Mutating an antibody Fv against a bacterial BolA family protein

The target was a bacterial protein annotated as a BolA family transcriptional regulator. Its site was a largely helical surface, mixing nonpolar and charged side chains and bordered by loops and a strand.

Target sequence: MTMQQVEVEAWVESALAGSSCTAEDLTGTSDHWRLRVSWNGFVGMSLLQQHRRVMDIMRPRMEGGGDGAVHAVEIHTKTEE

Starting antibody Fv: VH: QVQLQESGPGLVEPSGTLSLTCAVSGGSISSNYFWTWVRQTPGTGLEWIGEILYNGISSYNPSLKSRVTISVDKSKNQFSLKLSSVIAADTAAYYCARDGDEFTAIGYWGQGTLVTVSS VL: DIQMTQSPSSLSASVGDRVSITCRASQNIDGPPNWYQQKPGKAPKLLINAALIRASGVPSRVSGSGSGTDFTLTISSLQSEDFATYYCQQNWLDPLTFGQGTKVEIK

Predicted complex (target, then binder):
Amino acid sequence: MTMQQVEVEAWVESALAGSSCTAEDLTGTSDHWRLRVSWNGFVGMSLLQQHRRVMDIMRPRMEGGGDGAVHAVEIHTKTEE
Amino acid sequence: QVQLQESGPGLVEPSGTLSLTCAVSGGSISSNYFWTWVRQTPGTGLEWIGEILYNGISSYNPSLKSRVTISVDKSKNQFSLKLSSVIAADTAAYYCARDGDEFTAIGYWGQGTLVTVSS
Amino acid sequence: DIQMTQSPSSLSASVGDRVSITCRASQNIDGPPNWYQQKPGKAPKLLINAALIRASGVPSRVSGSGSGTDFTLTISSLQSEDFATYYCQQNWLDPLTFGQGTKVEIK
């Protein structure tokens, strides 16, 4: 029970209309992801709020209340592109 | 099961610095949760002070931002609160907590510690 | 900042009563608030999250509803353990903010 790279990217992009997400598999096990999310909707949000927003999107696919397809994420956010 | 425990002095002199530590057990501070301080008074109710991610990214209530610092100590699995230049209105029960439980909810709270600002 | 205004500030009720507590946001928020229960001398306890999911151990008589700016916590048949203070809390924008609380007292 894991997600493929394109599934992770689509999961984020579908939740944030107009965003761009690049996912990198950190461990080769398809459950530890680095997410680079670019979205103009982050304008006016603090960096922590941007991270919180991405985490809310990922939580249903993570352990601790989600389906556990994702174990850990490393989040990087940008306001442009 | 994650547990959080506040510690620190219960009495602080005006213009001094309020300093509290929260010990986290049953879970890692380096997880994808947000480590939070909230305070409560009968007059102002519950007030979010701020929160921090394990990598140092933080957000503070603008009403306190000039006086507040939240820090993480990964080696001790702890996070801390410093509030400088305290006044009587900073007298409150202070809670440490974990935010980010299912749709950004504060799912785990410490027991709280009363800090009194008095000369 | 998003202000959360609860009403009423207090109410008296009997066991078995249906109780509703409202929470109004000062602007539209992108989903319901979290709801907490607090008893004297204790930390707040999460009841319902922003997805209207009850936290573990919370009975089905406790539910949340609403959208936009108007939200409601309902206890369909009040029990003795439900006498407490209730808070809503928005998680849409920083600073995170709580309502002033609603105290539910025994009549």
């Amino acid at each position: 029970m894991t997600m493929q790279q394109v599934e992770v990217e689509a999961w984020v992009e579908s939740a944030l209309a107009g965003s761009s997400c690049t996912a990198e598999d950190l461990t080769g096990t398809s459950d530890h992801w680095r997410l680079r999310v670019s979205w103009n909707g982050f304008v006016g949000m603090s960096l922590l709020q941007q991270h919180r927003r991405v985490m809310d999107i990922m939580r249903p696919r993570m352990e601790g209340g989600g389906d556990g397809a994702v174990h850990a994420v490393e989040i990087h956010t940008k306001t442009e592109e | 099961q994650v547990q959080l425990q506040e510690s620190g002095p219960g009495l602080v002199e005006p213009s001094g610095t309020l300093s509290l530590t929260c010990a986290v057990s049953g879970g890692s501070i380096s997880s994808n949760y947000f480590w939070t301080w909230v305070r409560q008074t009968p007059g102002t109710g519950l007030e979010w002070i701020g929160e921090i991610l394990y990598n140092g990214i933080s957000s503070y209530n603008p009403s306190l931002k000039s006086r507040v610092t939240i820090s993480v100590d990964k080696s001790k699995n702890q996070f801390s609160l410093k509030l400088s230049s305290v006044i009587a209105a900073d007298t409150a029960a202070y809670y440490c907590a974990r935010d980010g439980d299912e749709f950004t909810a504060i799912g785990y709270w410490g027991q709280g510690t009363l800090v009194t600002v008095s000369s | 900042d998003i202000q959360m205004t609860q009403s009423p500030s207090s109410l008296s009720a009997s066991v078995g009563d249906r109780v509703s507590i409202t929470c109004r946001a000062s602007q539209n928020i992108d989903g319901p608030p979290n709801w907490y229960q607090q008893k004297p001398g204790k930390a707040p306890k999460l009841l319902i999250n922003a997805a209207l999911i009850r936290a573990s151990g919370v009975p089905s008589r406790v539910s949340g509803s609403g959208s936009g700016t108007d939200f409601t916590l309902t206890i369909s048949s009040l029990q003795s353990e439900d006498f407490a203070t209730y808070y809503c809390q928005q998680n849409w924008l920083d600073p995170l903010t709580f309502g002033q609380g609603t105290k539910v007292e025994i009549k």

Every structure and outcome here came from computer prediction, and none from a laboratory measurement. The prefixes H: and L: mark the antibody's heavy and light chains, unprefixed residues belong to the target, and numbering runs sequentially along each chain. Each step applied mutations to the baseline, the best design up to that point.

The first step was H:p.Thr104Ser + L:p.Pro32Tyr. H:Thr104, in CDR-H3, lay against Asp56 and hydrogen-bonded to it, while L:Pro32 in CDR-L1 had no steady contact. Placed in the starting design, the pair shifted predicted binding favorably and was carried forward. H:Ser104 kept the hydrogen bond, added another through its backbone and rested against Arg52, which gained a salt bridge with H:Asp99. L:Tyr32 only grazed Asp56. Shedding a methyl group may have let CDR-H3 settle closer, although neither mutation was tested alone.

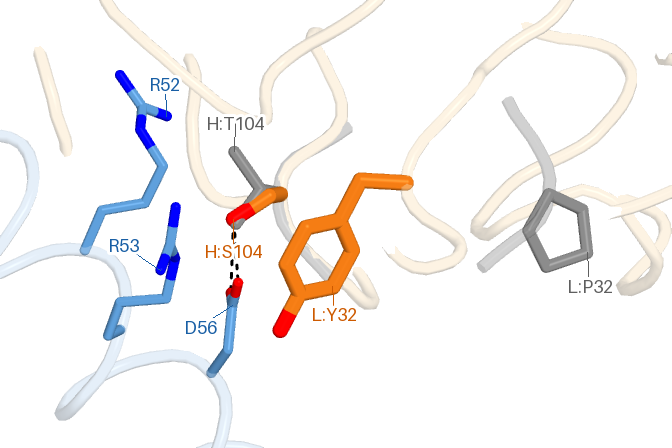
H:p.Thr104Ser + L:p.Pro32Tyr near Arg52, Arg53 and Asp56, with old side chains in gray, new ones in orange and target residues in blue. Dashes in these pictures mark polar contacts in a single prediction; the text counts only contacts that most of the models share.

Next came H:p.Gly100Ala + H:p.Glu102Gln, both in CDR-H3. The backbone of H:Gly100 hydrogen-bonded to Arg59, which H:Glu102 only brushed. The pair was predicted to leave binding about unchanged, so the baseline stayed. H:Ala100 lost the hydrogen bond, and H:Gln102 lightly touched Arg59 and Gly65. Meanwhile H:Asp99 moved its salt bridge from Arg52 to Arg59, and H:Asp101 met Gly64. Losses and gains may have balanced.

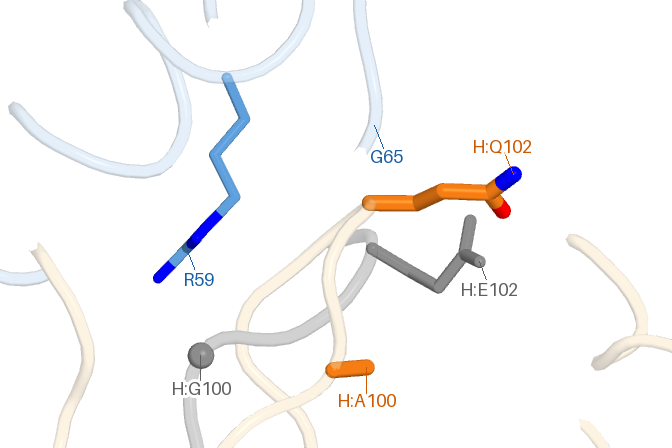
H:p.Gly100Ala + H:p.Glu102Gln beside Arg59 and Gly65.

H:p.Tyr33Ser + L:p.Trp92Asn replaced two aromatic residues. H:Tyr33 in CDR-H1 leaned on Arg59, and L:Trp92 in CDR-L3 lay against Arg53, hydrogen-bonding to it through the backbone. The modelled binder became far less sticky toward the target. H:Ser33 made no steady contact, and L:Asn92 formed a backbone hydrogen bond to Gln49 instead. Aromatic rings offer a broad face to arginine, which these small polar side chains probably could not replace.

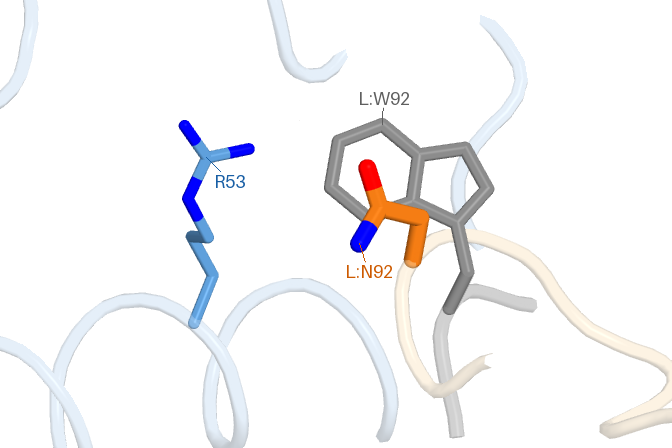
L:p.Trp92Asn beside Arg53.

The binder was then altered by H:p.Ser59Ala + H:p.Phe103Gln + L:p.Asp30Glu. H:Ser59 in CDR-H2 sat against Leu48, H:Phe103 sat against Asp56, and L:Asp30 had no steady partner. The predicted grip tightened, and all three mutations entered the baseline. H:Ala59 still met Leu48, H:Gln103 just reached Asp56, and L:Glu30 remained out of contact. Alanine plausibly suited a leucine neighbor better than a hydroxyl did, and glutamine an aspartate better than a phenyl ring, but the credit could not be divided.

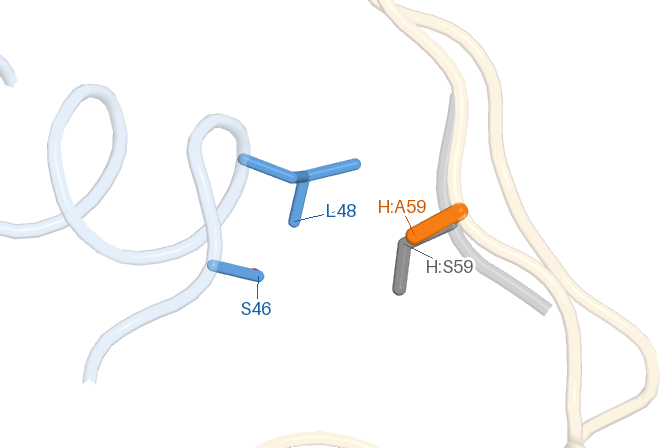
H:p.Ser59Ala with Ser46 and Leu48.

In H:p.Gly100Phe + L:p.Leu93Tyr, rings replaced the glycine bonded to Arg59 and a CDR-L3 leucine that skimmed Gly44, Met45 and Gln49. This variant was expected to bind much less tightly than the baseline. H:Phe100 pressed against Arg52, Met55 and Asp56, while H:Phe34 lost Met55 and H:Ser104 lost Arg52 and its backbone bond to Asp56. L:Tyr93 merely brushed Gln49. Where alanine had been tolerated, the bulky phenylalanine seemed to displace its neighbors.

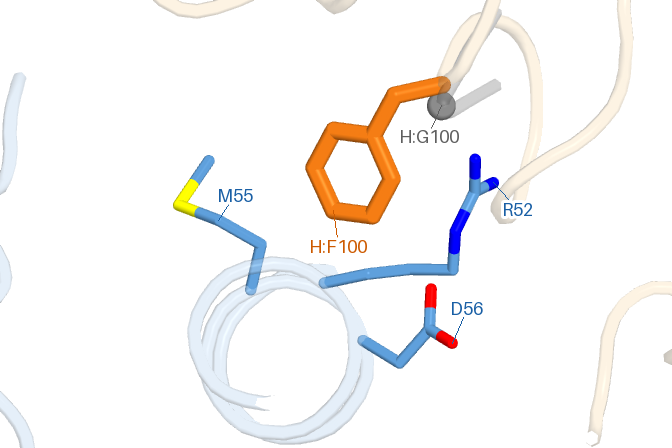
H:p.Gly100Phe among Arg52, Met55 and Asp56.

The following step was H:p.Tyr54Trp + H:p.Ile57Thr + L:p.Asp94Arg. In CDR-H2, H:Tyr54 grazed Val73, and H:Ile57 nestled against Leu47, Leu48 and His51. L:Asp94 hydrogen-bonded to Ser46 and Gln49. In the baseline, these mutations shifted predicted binding very unfavorably. No reliable bound arrangement emerged, so new contacts could not be read. A positive charge near Arg52 and a polar residue on the leucine patch were both plausible liabilities.

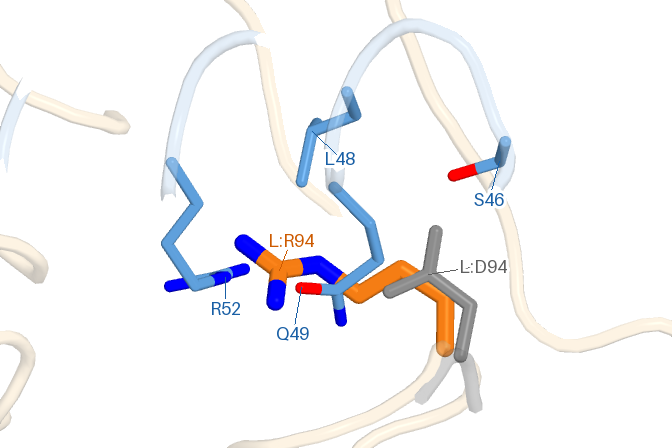
L:p.Asp94Arg, overlaid on the earlier design's pose, with Ser46, Leu48, Gln49 and Arg52.

H:p.Tyr33Leu + H:p.Asp99Asn + L:p.Leu93Lys changed the ring against Arg59, an acid paired with Arg52, and the leucine near Gln49. The screen predicted greatly weakened binding. H:Leu33 found no steady partner, and uncharged H:Asn99 only grazed Arg52. L:Lys93 settled against Gln49, but that apparently did not make up for loosening the hold on both arginines.

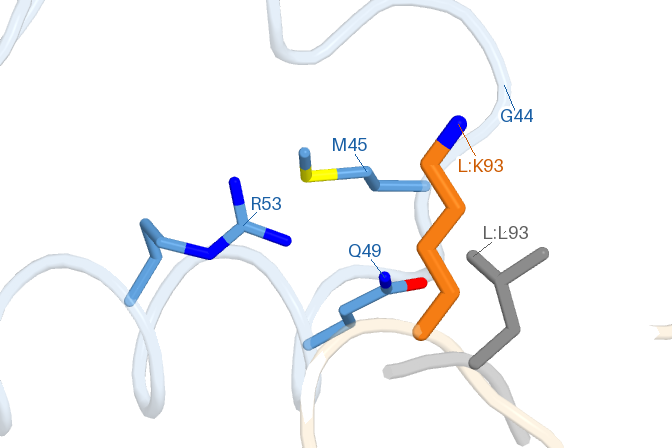
L:p.Leu93Lys near Gly44, Met45, Gln49 and Arg53.

H:p.Ile57Arg + H:p.Ser58Tyr altered adjacent CDR-H2 residues, the isoleucine covering Leu47, Leu48 and His51 and a serine at the edge of Leu48. In the model, they rendered the binder much less sticky. H:Arg57 made only glancing contact with Leu48, His51 and Ile75, and H:Tyr58 came no further than brushing Leu48. H:Asn32 also lost Met62, and H:Phe34 lost Met55. A long, charged side chain was probably a poor cover for this largely nonpolar patch.

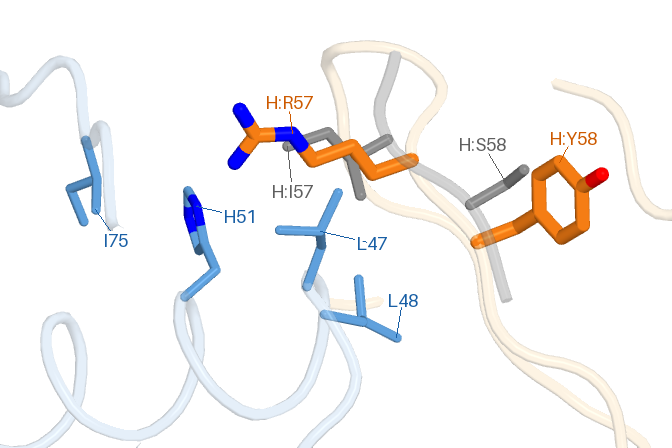
H:p.Ile57Arg + H:p.Ser58Tyr with Leu47, Leu48, His51 and Ile75.

The binder next received H:p.Asn32His + H:p.Ile57Lys. H:Asn32 in CDR-H1 lay against Met55 and Met62, bonding to Arg59 through its own backbone and to the backbone of Val73. H:Ile57 covered the leucine patch. The computed grip loosened sharply. H:His32 preserved the asparagine's contacts and added Ala72, whereas H:Lys57 kept His51 but left both leucines, and H:Phe34 again lost Met55. This pointed to the lysine as the likelier cause, without isolating it.

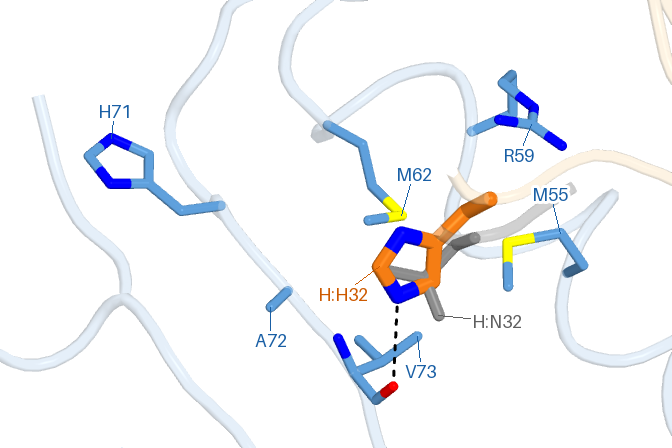
H:p.Asn32His with Met55, Arg59, Met62, Ala72 and Val73.

H:p.Tyr33Arg + H:p.Asp99Asn returned to the tyrosine on Arg59 and the aspartate paired with Arg52. The resulting Fv was expected to bind less tightly. H:Arg33 hydrogen-bonded to the backbone of Gly64 but put its positive charge close to Arg59. H:Asn99 only brushed Arg59, and the H:Gly100 bond to that residue disappeared. Adding a positive charge while removing a negative one probably suited this arginine-rich surface poorly.

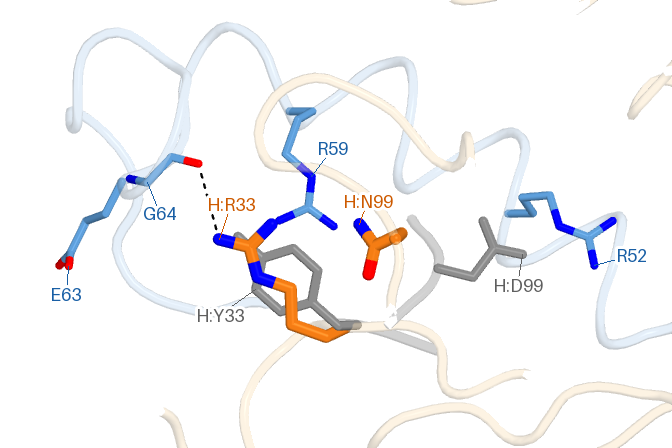
H:p.Tyr33Arg + H:p.Asp99Asn near Arg52, Arg59, Glu63 and Gly64.

H:p.Glu51Phe + H:p.Ala59Val changed two CDR-H2 residues that touched Leu48, with H:Glu51 also forming a salt bridge to Arg52. Introduced into the baseline, they moved predicted binding far in the unfavorable direction. The model could not place the Fv with confidence. Loss of the charge pair or crowding around Leu48 might have been responsible.

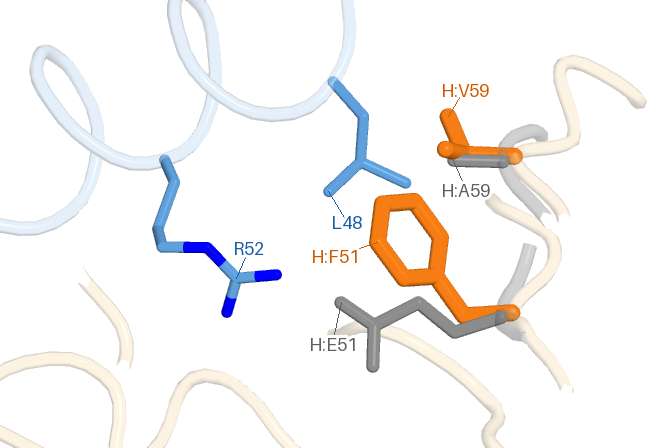
H:p.Glu51Phe + H:p.Ala59Val, overlaid on the earlier design's pose, with Leu48 and Arg52.

H:p.Tyr33Asp + L:p.Asp94His replaced the ring against Arg59 and the acid hydrogen-bonded to Ser46 and Gln49. The combination was predicted to weaken binding severely, and it gave no dependable pose. With no contacts to inspect, one could only suspect that disturbing both ends of the site had cost too much.

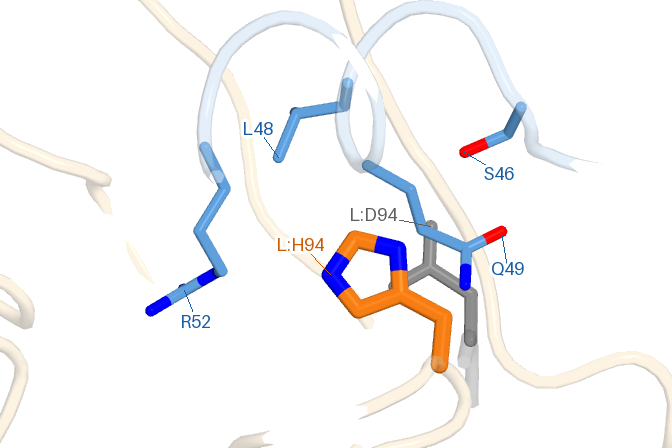
L:p.Asp94His with Ser46, Leu48, Gln49 and Arg52.

Another step combined H:p.Asn32Gly + H:p.Phe34Asp + H:p.Glu102Tyr. H:Asn32 linked the methionines, Arg59 and Val73. H:Phe34 sat centrally against Leu48, His51, Arg52 and Met55, while H:Glu102 skimmed Asp56 and Arg59. These mutations left the modelled binder far less sticky, with its placement uncertain. Exchanging the central ring for a small charged group probably removed important nonpolar contact, though the other mutations may have contributed.

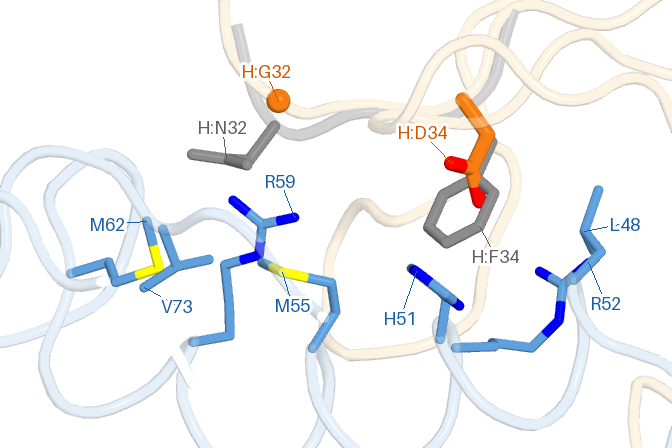
H:p.Asn32Gly + H:p.Phe34Asp, overlaid on the earlier design's pose, with Leu48, His51, Arg52, Met55, Arg59, Met62 and Val73.

The binder was then changed by H:p.Glu102Phe + L:p.Ile53Thr + L:p.Asn91Thr. H:Glu102 lightly touched Asp56 and Arg59, L:Ile53 in CDR-L2 had no steady contact, and L:Asn91 in CDR-L3 brushed Gln49, Arg52 and Arg53. The predicted grip tightened, and this became the baseline. H:Phe102 and L:Thr91 remained marginal contacts and L:Thr53 made none, but H:Tyr33 gained a hydrogen bond to Arg59. The mutated residues' own contacts did not explain the gain, which may have been indirect.

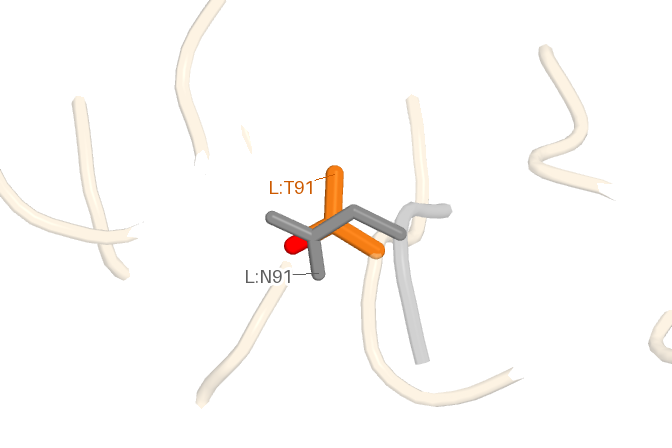
L:p.Asn91Thr, with no target residue near enough to be drawn.

H:p.Leu53Val + H:p.Ser104Gln + L:p.Asp94Asn followed. H:Leu53 rested on His51, and H:Ser104 touched Arg52 and bonded to Asp56. L:Asp94 engaged Ser46 and Gln49 and, in this baseline, formed a salt bridge with Arg52. The variant was expected to bind less tightly. H:Val53 kept His51, and H:Gln104 retained a hydrogen bond to Asp56, though not the backbone one. L:Asn94 lost both the Ser46 bond and the salt bridge, and L:Leu96 left Arg52. These losses probably outweighed new bonds to the backbones of Ile75 and Gly64.

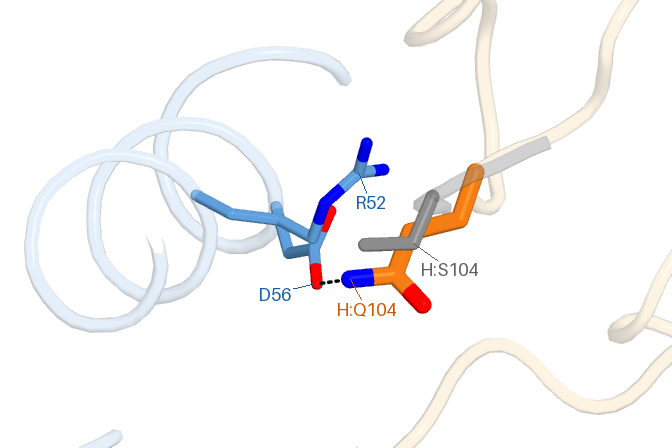
H:p.Ser104Gln with Arg52 and Asp56.

H:p.Tyr33Arg + H:p.Phe102Leu + L:p.Asp94Asn replaced the tyrosine now bonded to Arg59, the phenylalanine skimming Asp56 and Arg59, and the acid holding Ser46 and Arg52. Together they shifted predicted binding strongly for the worse. H:Arg33 again sat near the like charge of Arg59, H:Leu102 lay against Gly65, and L:Asn94 kept only Gln49. H:Asp99 gained a salt bridge to Arg59, but the charge balance had probably worsened overall.

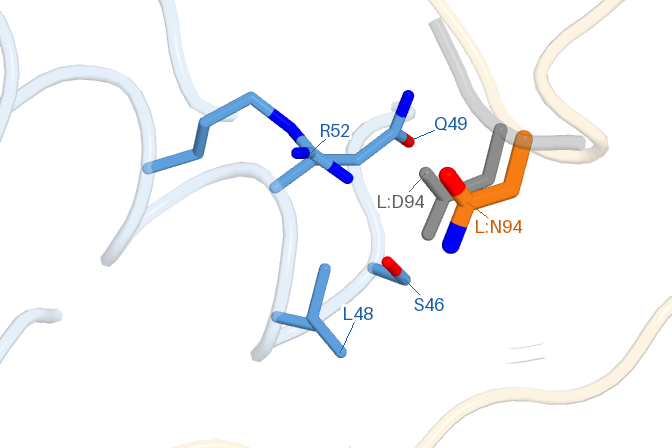
L:p.Asp94Asn with Ser46, Leu48, Gln49 and Arg52.

H:p.Tyr33Asp + H:p.Ile57Leu + H:p.Phe102Gln changed the tyrosine on Arg59, the isoleucine on the leucine patch and the phenylalanine near Asp56. Much weaker binding was predicted. Yet H:Asp33 formed a salt bridge with Arg59, H:Leu57 kept Leu47, Leu48 and His51, and H:Gln102 still brushed Arg59. The contacts did not readily explain so large a drop. Alongside the earlier H:Tyr33 variants, the result suggested that an opposite charge could not stand in for the ring.

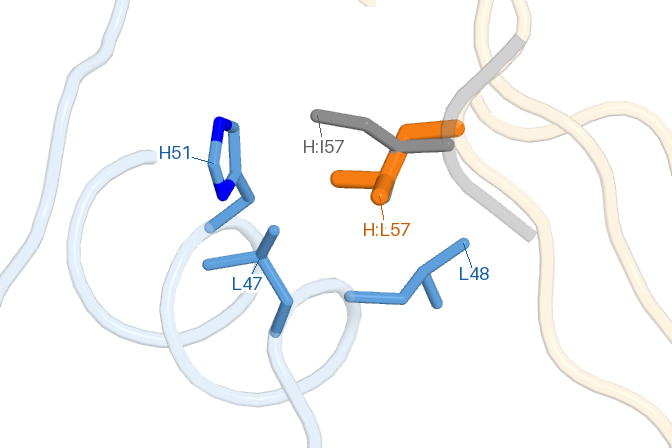
H:p.Ile57Leu against Leu47, Leu48 and His51.

H:p.Asp99Glu + H:p.Phe102Asn + L:p.Leu93Gln altered three light contacts: H:Asp99 with Arg52, H:Phe102 with Asp56 and Arg59, and L:Leu93 with Gln49 and Arg53. The modelled binder became far less sticky. H:Glu99 paired with Arg59 but approached the like charge of Asp56, while H:Asn102 and L:Gln93 stayed peripheral. H:Tyr33 and H:Gly100 lost their bonds to Arg59, and L:Asp94 lost its salt bridge. The longer acid may have disrupted an established network.

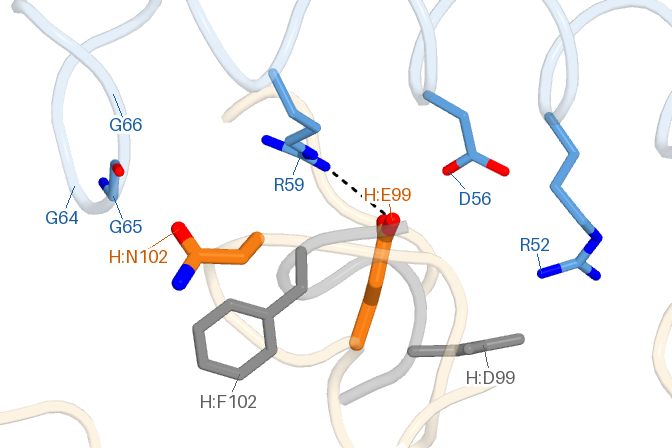
H:p.Asp99Glu + H:p.Phe102Asn near Arg52, Asp56, Arg59, Gly64 and Gly65.

The best design overall combined H:p.Ser59Ala + H:p.Glu102Phe + H:p.Phe103Gln + H:p.Thr104Ser with L:p.Asp30Glu + L:p.Pro32Tyr + L:p.Ile53Thr + L:p.Asn91Thr. It was predicted to bind far better than the starting Fv, with a confidently modelled interface.

Final antibody Fv: VH: QVQLQESGPGLVEPSGTLSLTCAVSGGSISSNYFWTWVRQTPGTGLEWIGEILYNGISAYNPSLKSRVTISVDKSKNQFSLKLSSVIAADTAAYYCARDGDFQSAIGYWGQGTLVTVSS VL: DIQMTQSPSSLSASVGDRVSITCRASQNIEGYPNWYQQKPGKAPKLLINAALTRASGVPSRVSGSGSGTDFTLTISSLQSEDFATYYCQQTWLDPLTFGQGTKVEIK

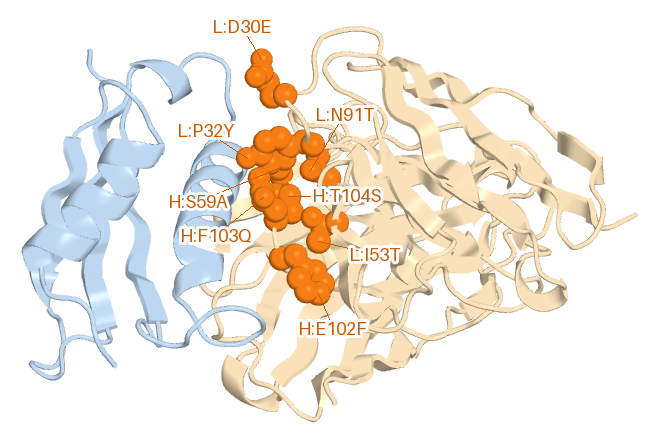
The whole final complex, with the target in pale blue, the binder in pale orange and side chains that differ from the start as orange spheres.

The predictions favored nonpolar cover for Leu47, Leu48, His51 and Met55, supplied by H:Phe34, H:Leu53, H:Ile57 and the small H:Ala59. They favored acids at H:Glu51 and L:Asp94 for Arg52, and aromatic faces at H:Tyr33 and L:Trp92 for Arg59 and Arg53. Compact residues completed the interface: H:Ser104 bonded to Asp56, H:Gly100 to Arg59, and H:Asn32 to Arg59 and Val73.

The predictions disfavored designs that replaced those aromatics, put positive charge near the arginines or on the leucine patch, removed or lengthened the acid at H:Asp99, or added a bulky ring in place of H:Gly100. Because mutations always came in groups, these preferences remained inferences. The predicted gains came from changes at the margins and a small trim beside Asp56, with the central contacts left intact.